The target is an IS200-like transposase from Algoriphagus, or possibly one domain of it: MRHSHSDIWTHLVFSTKGHKPSIDSLKVDIIKQGLGDFIASIPDQHGTFCVLVDHFHMLIKLPENLSVNQLAEQIQELISQRLRQEGFDPDTLEWDSDYHAHSVSLNRLSMEKSLIERQDIKHKEISLKEELKFLGL

The starting design is a 71-residue minibinder: SNYPFDVKVIPLKDKYIITILVPEINSGQVMQVPKDDIELIKENVRIFSEFSGLSYDLLLEGVLEKVREVQ

Predicted complex (target, then binder):
């Protein structure tokens, strides 16, 4: 039985320890698959992710039954478990235990699209990926 | 595929699980949408278009093509 509604979108960033560029192409694939599976495991959930060499992003609706910290911990544990299951030595990739999180308005995403289009008029291209890096890195 | 992204659609009883992957930028999206809710598909595609920098129209075309293949 559900009587409450929340529509809070969170942008989470998880970094490698010391910002080392230790997420190689094999680990990228494992992390992408893990993030996709995580989103699919939560009923009615949607999420967007990007994986770089020293961090990964997730834009996801905060599940109504989780705090941001609980959500972040579940993501961190899932990714660590998936890498161990694939046989990667934990010494080759260590994670910063801290994460970054902030709320994101869907109106802000629309505003950032308009800003990107205006910069294209000025002959400069700024992708959403670059805007998210600026705001959350 | 003819798109710079891959789309997979898993039909369940009452919904689709739709995955979009963009290998060249290591980005993706997963959405779970009721089969009769095209507006929710569009909303999520709009979010991913903003996130990835890919064209909304191109993403939506690719997604709807794959949805039609499993109908």
């Amino acid at each position: 039985m559900r009587h409450s509604h929340s529509d809070i979108w969170t942008h989470l960033v998880f970094s490698t320890k010391g910002h080392k560029p230790s997420i190689d192409s094999l680990k990228v694939d494992i992390i992408k698959q893990g993030l996709g599976d995580f989103i699919a495991s939560i009923p009615d959930q949607h999420g967007t992710f990007c994986v770089l060499v020293d961090h990964f992003h997730m834009l996801i609706k905060l599940p109504e039954n989780l705090s941001v910290n609980q959500l972040a911990e579940q993501i961190q544990e899932l990714i660590s478990q998936r890498l161990r299951q694939e046989g990667f030595d934990p010494d080759t990739l260590e994670w910063d235990s801290d994460y970054h999180a902030h709320s994101v308005s869907l109106n802000r995403l629309s505003m950032e699209k308009s800003l990107i289009e205006r910069q294209d008029i000025k002959h400069k291209e700024i992708s959403l990926k670059e805007e998210l890096k600026f705001l959350g890195l | 595929s003819n798109y710079p992204f891959d789309v997979k659609v898993i039909p369940l009883k009452d919904k689709y699980i739709i995955t979009i992957l963009v290998p060249e930028i290591n980005s993706g999206q997963v959405m779970q949408v009721p089969k009769d809710d095209i507006e929710l598909i569009k909303e999520n595609v709009r979010i991913f278009s903003e996130f990835s920098g890919l064209s909304y129209d191109l993403l939506l075309e690719g997604v709807l093509e794959k949805v039609r293949e499993v109908q």

The site centers on a target strand running from H46 to V51. On one side lie a target helix, carrying V28, K32, G36, I39 and A40, and a loop from I42 to Q45. On the other lie target L106 and a helix carrying L109 and K113. The binder's third strand pairs with the target strand through backbone hydrogen bonds, while its first helix rests against the strand's side chains and reaches target L109.

Every structure and effect described here comes from comparing computed predictions, and none is measured. Each variant is built on the template, the best design so far, and judged against it. Substitutions are always in the binder, and target residues are labeled as such.

In L21→M + Q29→S, the old leucine packs on target F49 and the glutamine hydrogen-bonds to target T48. The pair is expected to enhance affinity and becomes the template. The binder shifts, with M21 still on target F49 and S29 packing on target T48 while bonding to the backbone of target G47. Binder G28 and N44 gain hydrogen bonds to target T48 and H46, though binder Q32 loses one to the latter. A snugger strand pairing may explain the gain, but neither substitution can be credited alone.

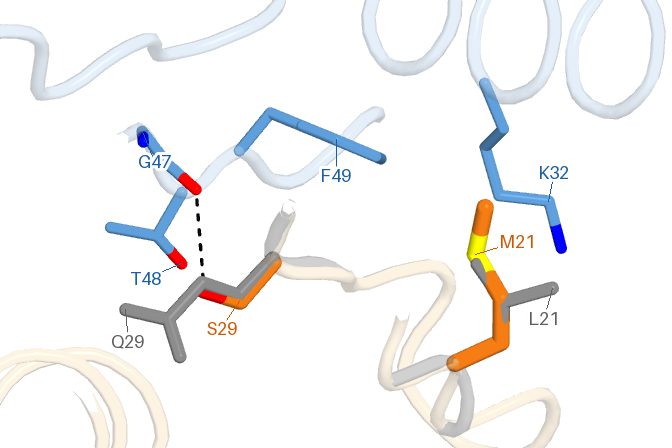
L21→M + Q29→S near target K32, G47, T48 and F49, with old side chains in gray, new ones in orange and target residues in blue. Each close-up shows one of several predicted models, with close polar atoms joined by dashes; the text goes by what most predictions agree on, which may be fewer bonds.

K15→Y replaces a second-strand lysine that forms a salt bridge with target D44 in the starting design but only grazes it in the template. The variant is a far poorer predicted binder. No reliable pose emerges, so there are no new contacts to read. The positive charge may matter even at a distance, or the ring may fit badly.

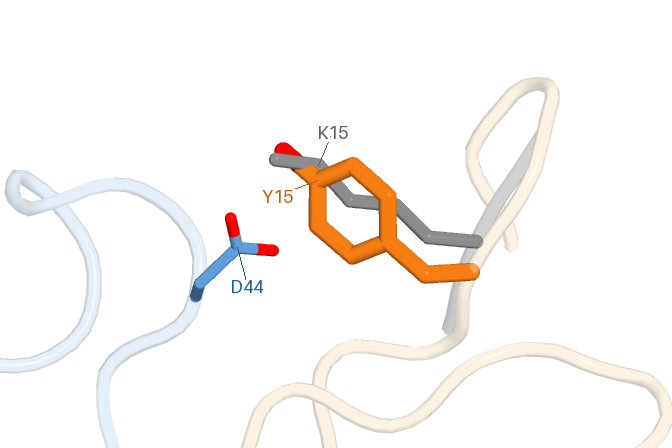
K15→Y beside target D44.

M31→W + D57→E changes a methionine that brushes target Q45 and H46 and a second-helix aspartate with no lasting target contact. Together they are expected to reduce affinity sharply. Neither new side chain makes more contact, but the binder moves and loses several hydrogen bonds, including the one from its S27 to the backbone of target F49. Bulk beside the paired strands could be responsible, although the two effects cannot be separated.

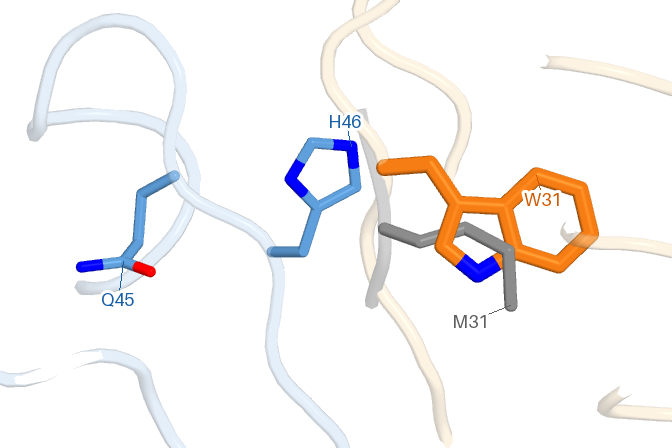
M31→W with target Q45 and H46.

Next, K15→E + D57→E reverses the charge near target D44 and lengthens the same noncontacting aspartate. This is predicted to be very harmful. E15 puts a negative charge close to target D44, the pose shifts, and binder N26, S27 and G28 each lose a hydrogen bond. Repulsion is a plausible contributor, but E57 is again present and may share the blame.

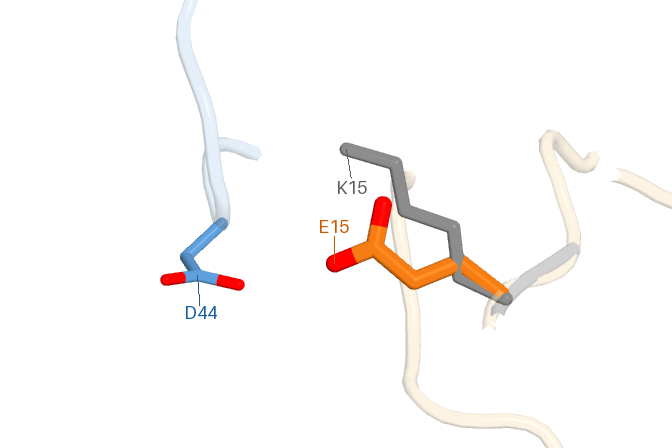
K15→E near target D44.

N44→S shortens a first-helix residue that both packs on target H46 and hydrogen-bonds to it. The substitution is expected to hurt badly. Serine scarcely reaches the histidine, and binder S27 and G28 lose bonds to the target strand. Asparagine's extra length probably lets the helix support this end of the interface.

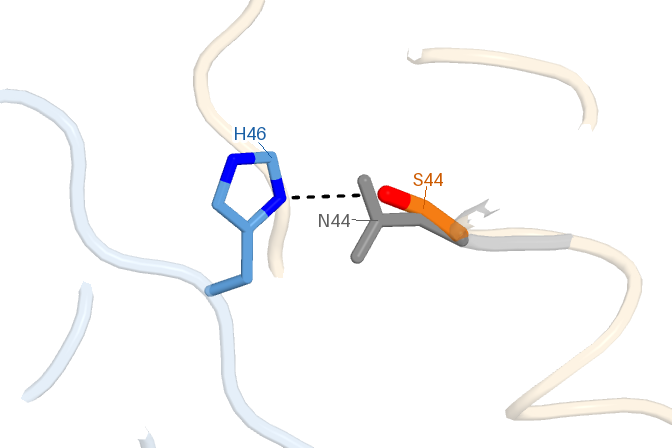
N44→S beside target H46.

One helical turn away, L40→N replaces a leucine that lies on target H46 in the starting design but has no consistent contact in the template. The result is a much poorer predicted binder. Asparagine touches the histidine only lightly, and hydrogen bonds from binder N26, S27 and G28 disappear. Direct contacts do not explain the loss. Leucine may help hold the binder's own helix in place, a job that suits a polar side chain poorly.

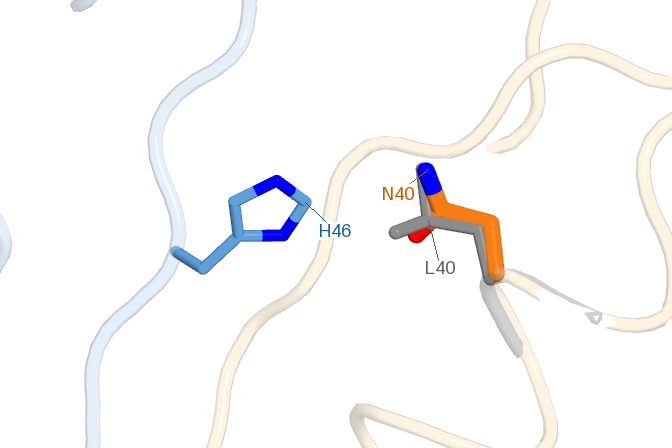
L40→N near target H46.

F48→Q swaps a first-helix ring that packs on target T48 for a flexible amide. A large drop in affinity is predicted. Glutamine makes little contact with the threonine, the binder shifts, and its G28, S29 and N44 lose hydrogen bonds. The ring likely provides a broad nonpolar cover for the target strand that glutamine cannot supply.

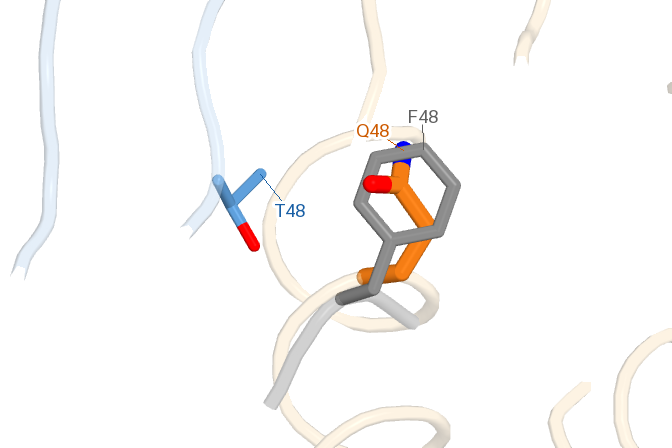
F48→Q next to target T48.

Q32→R alters a third-strand glutamine that hydrogen-bonds to the backbone of target I39, A40 and I42, packs on target A40 and pairs with the backbone of target Q45. It is predicted to be highly harmful, and the binder has no dependable placement. Glutamine's compact amide can both donate and accept hydrogen bonds where the target helix ends. Arginine is longer and its side chain only donates, so it probably cannot reproduce that fit.

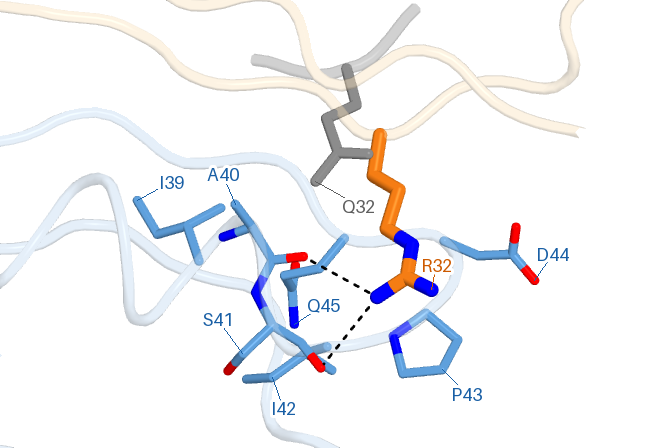
Q32→R beside target residues I39 to Q45.

D57→N removes the charge from the second-helix aspartate, which has no regular partner on the target. The change is predicted to be harmless, though it offers no gain and is not kept. N57 also stays clear of the target. As the pose shifts, binder Q32 gains a hydrogen bond to target H46 and binder N44 loses one. This charge appears to matter little.

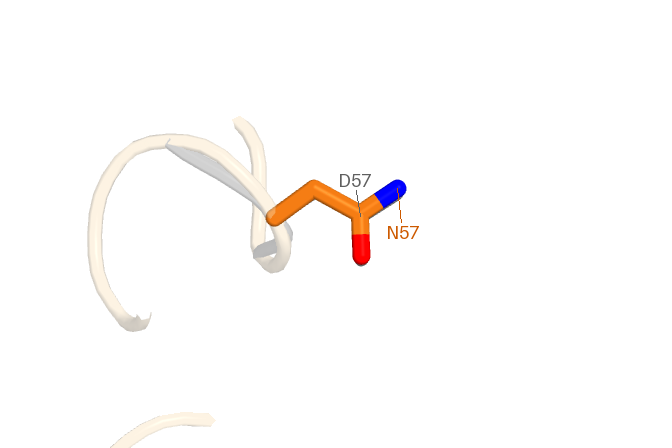
D57→N, with no target residue near enough to be drawn.

Farther along that helix, E61→R reverses the charge of another residue lacking a stable target contact. Predicted affinity is about unchanged, and the template stays. Arginine finds no lasting partner either, although the binder moves and its Q32 gains a backbone bond to target H46. The position is probably exposed enough to accept either charge.

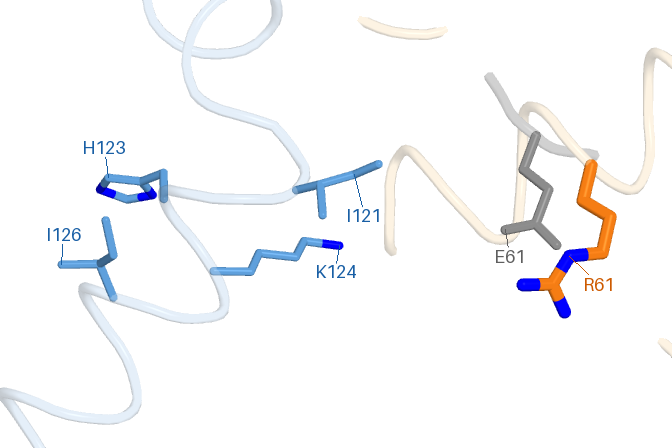
E61→R with target I121, H123, K124 and I126.

In F51→N, the original first-helix ring packs against target T48, F49, C50 and L59. Replacing it is expected to reduce affinity greatly. In a shifted pose, asparagine hydrogen-bonds to target S110 and packs on target S114, while binder S27 and G28 lose their bonds noted earlier. A new polar contact seems a poor trade for a ring that fills a largely nonpolar patch.

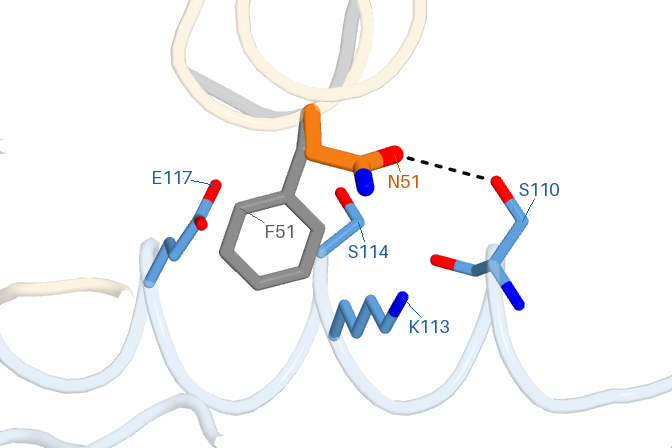
N51 from the F51→N substitution and its surroundings, including target S110, K113, S114 and E117.

L64→W enlarges a second-helix leucine that makes no persistent contact with the target. This variant is a poorer predicted binder. Tryptophan gains no steady contact, and in the altered pose a hydrogen bond to target T48 forms from binder S29 as the one from binder G28 is lost. That exchange explains little, but the larger ring may disturb the binder's own packing.

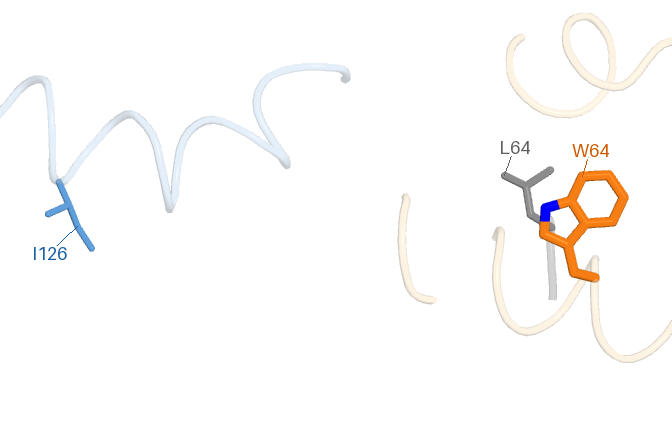
L64→W near target I126.

E50→N changes a first-helix glutamate that packs on target L109. It is expected to help, and the variant becomes the new template. Asparagine packs on target K113, and binder Q32 regains its backbone bond to target H46 while binder N44 loses its bond there. The contacts give no clear cause. A shorter, neutral side chain may sit more easily against a surface that mixes nonpolar residues with both charges.

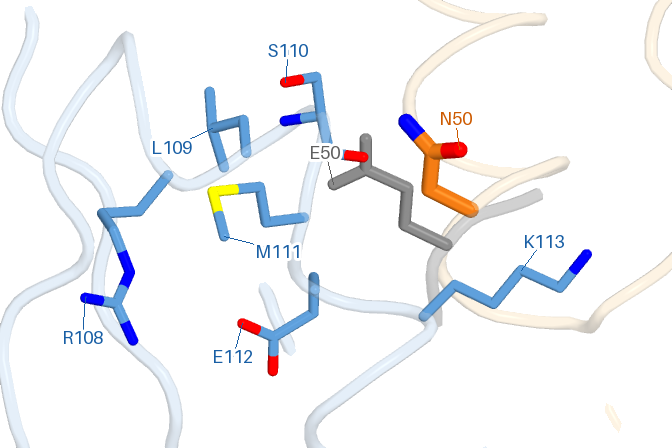
E50→N alongside target residues R108 to K113.

K15→R + G28→N changes the lysine that grazes target D44 and a glycine whose backbone bonds to target T48 and F49. The combination is expected to hurt severely and yields no trustworthy pose. Arginine keeps the positive charge, whereas asparagine adds a side chain where the paired strands may have no room for one. Crowding is therefore plausible, but neither substitution is tested alone.

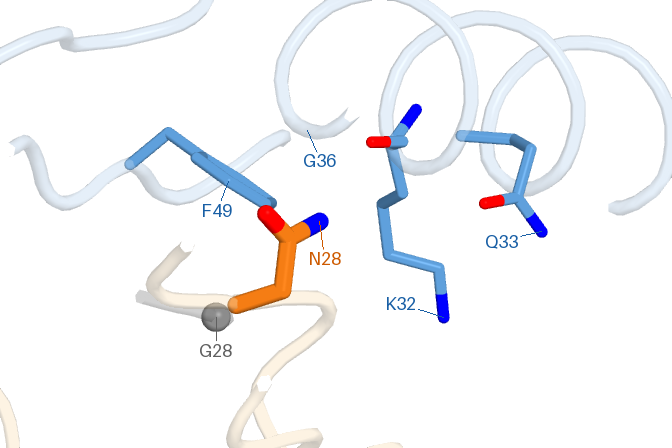
G28→N among target K32, Q33, G36 and F49.

With N26→L, the binder gives up an asparagine that packs on target V28, hydrogen-bonds to target K32 and pairs with the backbone of target V51. Affinity is expected to fall steeply, and the binder's position becomes uncertain. Leucine is similar in size but has no side-chain hydrogen-bonding groups. It may also be less suited to the backbone shape at this end of the strand.

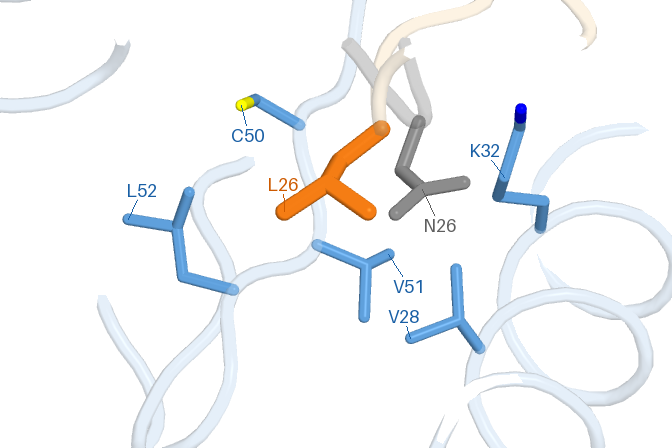
N26→L with target V28, K32, C50, V51 and L52.

S29→P + N50→E replaces the serine that contacts target G47 and T48 and restores glutamate in place of the asparagine on target K113. The pair is predicted to be strongly harmful, leaving no convincing pose. Glutamate is already the less favored residue at position 50, yet earlier templates dock with it. Proline, which lacks a backbone NH and tends to distort strands, may account for the additional damage.

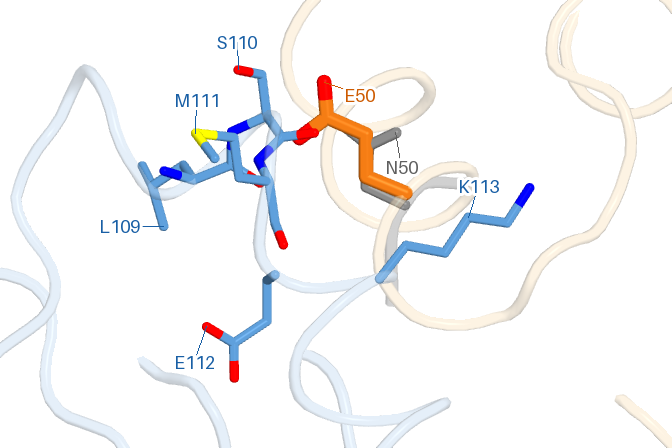
N50→E alongside target residues L109 to K113.

S29→H changes that serine alone, a residue that bonds to the backbone of target G47 and packs on target T48. The variant is a better predicted binder and takes over as the template. Histidine keeps the bond to target G47, packs on that glycine and hydrogen-bonds to target T48. Binder N26 gains packing on target K32, while binder G28 loses its bond to target T48. The ring seems to combine polar bonding with a flat packing surface, which neither serine nor glutamine offers.

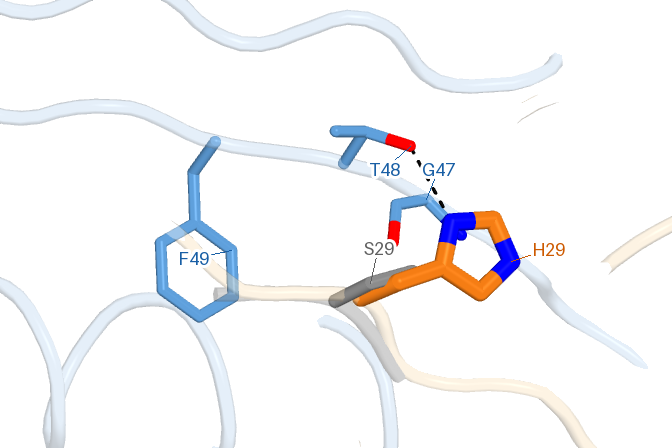
S29→H beside target G47, T48 and F49.

In Q32→R + N44→H, the glutamine now bonds to the backbone of target I39, A40, I42, D44 and H46, and the asparagine packs on target H46. The result is a far poorer predicted binder, with no credible docking. Q32→R has the same effect alone on an earlier template, so it is probably sufficient here, and little can be learned about histidine at position 44.

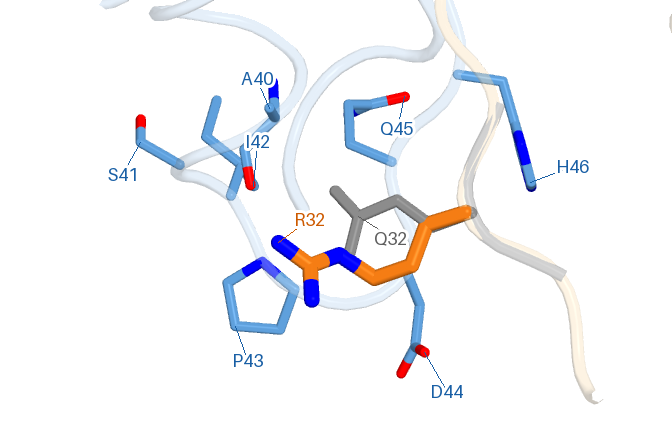
Q32→R beside target residues A40 to H46.

V30→T puts a hydroxyl in place of a methyl on a valine that packs against target G36, I39 and A40 and pairs with the backbone of target G47. This small change is expected to reduce affinity substantially. Threonine keeps the pairing and the contacts with target I39 and A40, but not with target G36. Binder S27 and Q32 also lose hydrogen bonds to target F49 and D44, respectively. Since the shapes are so alike, the likely cost is placing a polar group against a nonpolar helix face.

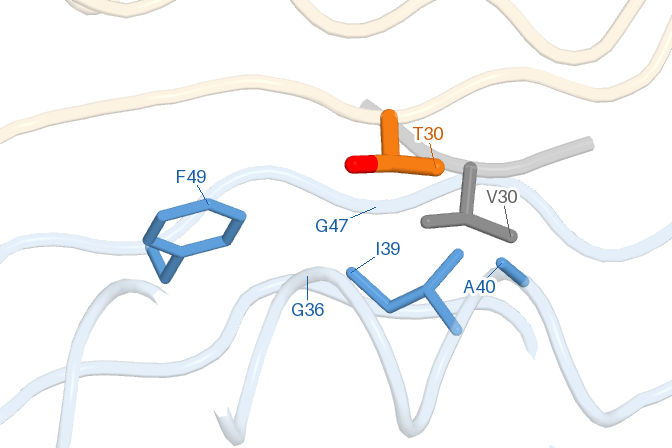
V30→T with target G36, I39, A40, G47 and F49.

The best design overall carries L21→M + Q29→H + E50→N. It has a confidently modelled interface and is a far better predicted binder than the starting design. Its sequence is: SNYPFDVKVIPLKDKYIITIMVPEINSGHVMQVPKDDIELIKENVRIFSNFSGLSYDLLLEGVLEKVREVQ

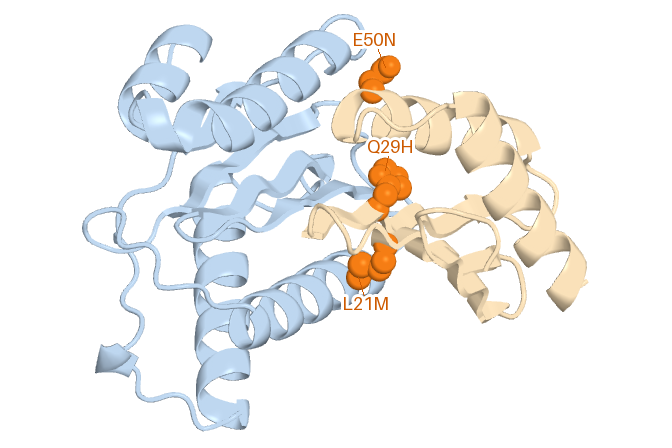
The final complex, with the target in pale blue, the binder in pale orange and side chains that differ from the start as orange spheres.

Against this target, the predictions favor a binder strand that pairs with the backbone of target G47, F49 and V51. Along it, they favor asparagine at 26 to bond with target K32, histidine at 29 to engage target G47 and T48, nonpolar valine at 30 against the target helix, and glutamine at 32 to bond with the backbone where that helix ends. Binder S27 is never substituted, but its bond to target F49 disappears in many of the poorest variants. Glycine at 28 and methionine at 21 are retained, though neither is tested separately.

On the first helix, the predictions favor phenylalanines at 48 and 51 to cover the target strand, leucine at 40 and asparagine at 44 beside target H46, and asparagine over glutamate at 50, near target L109. Lysine remains the safest choice at 15. Binder positions 57 and 61 each tolerate a change of charge without benefit. The changes to avoid are polar replacements at 30, 40, 48 and 51, shortening at 44, loss of the amides at 26 and 32, tryptophan at 64 and, less certainly, proline or crowding along the pairing strand.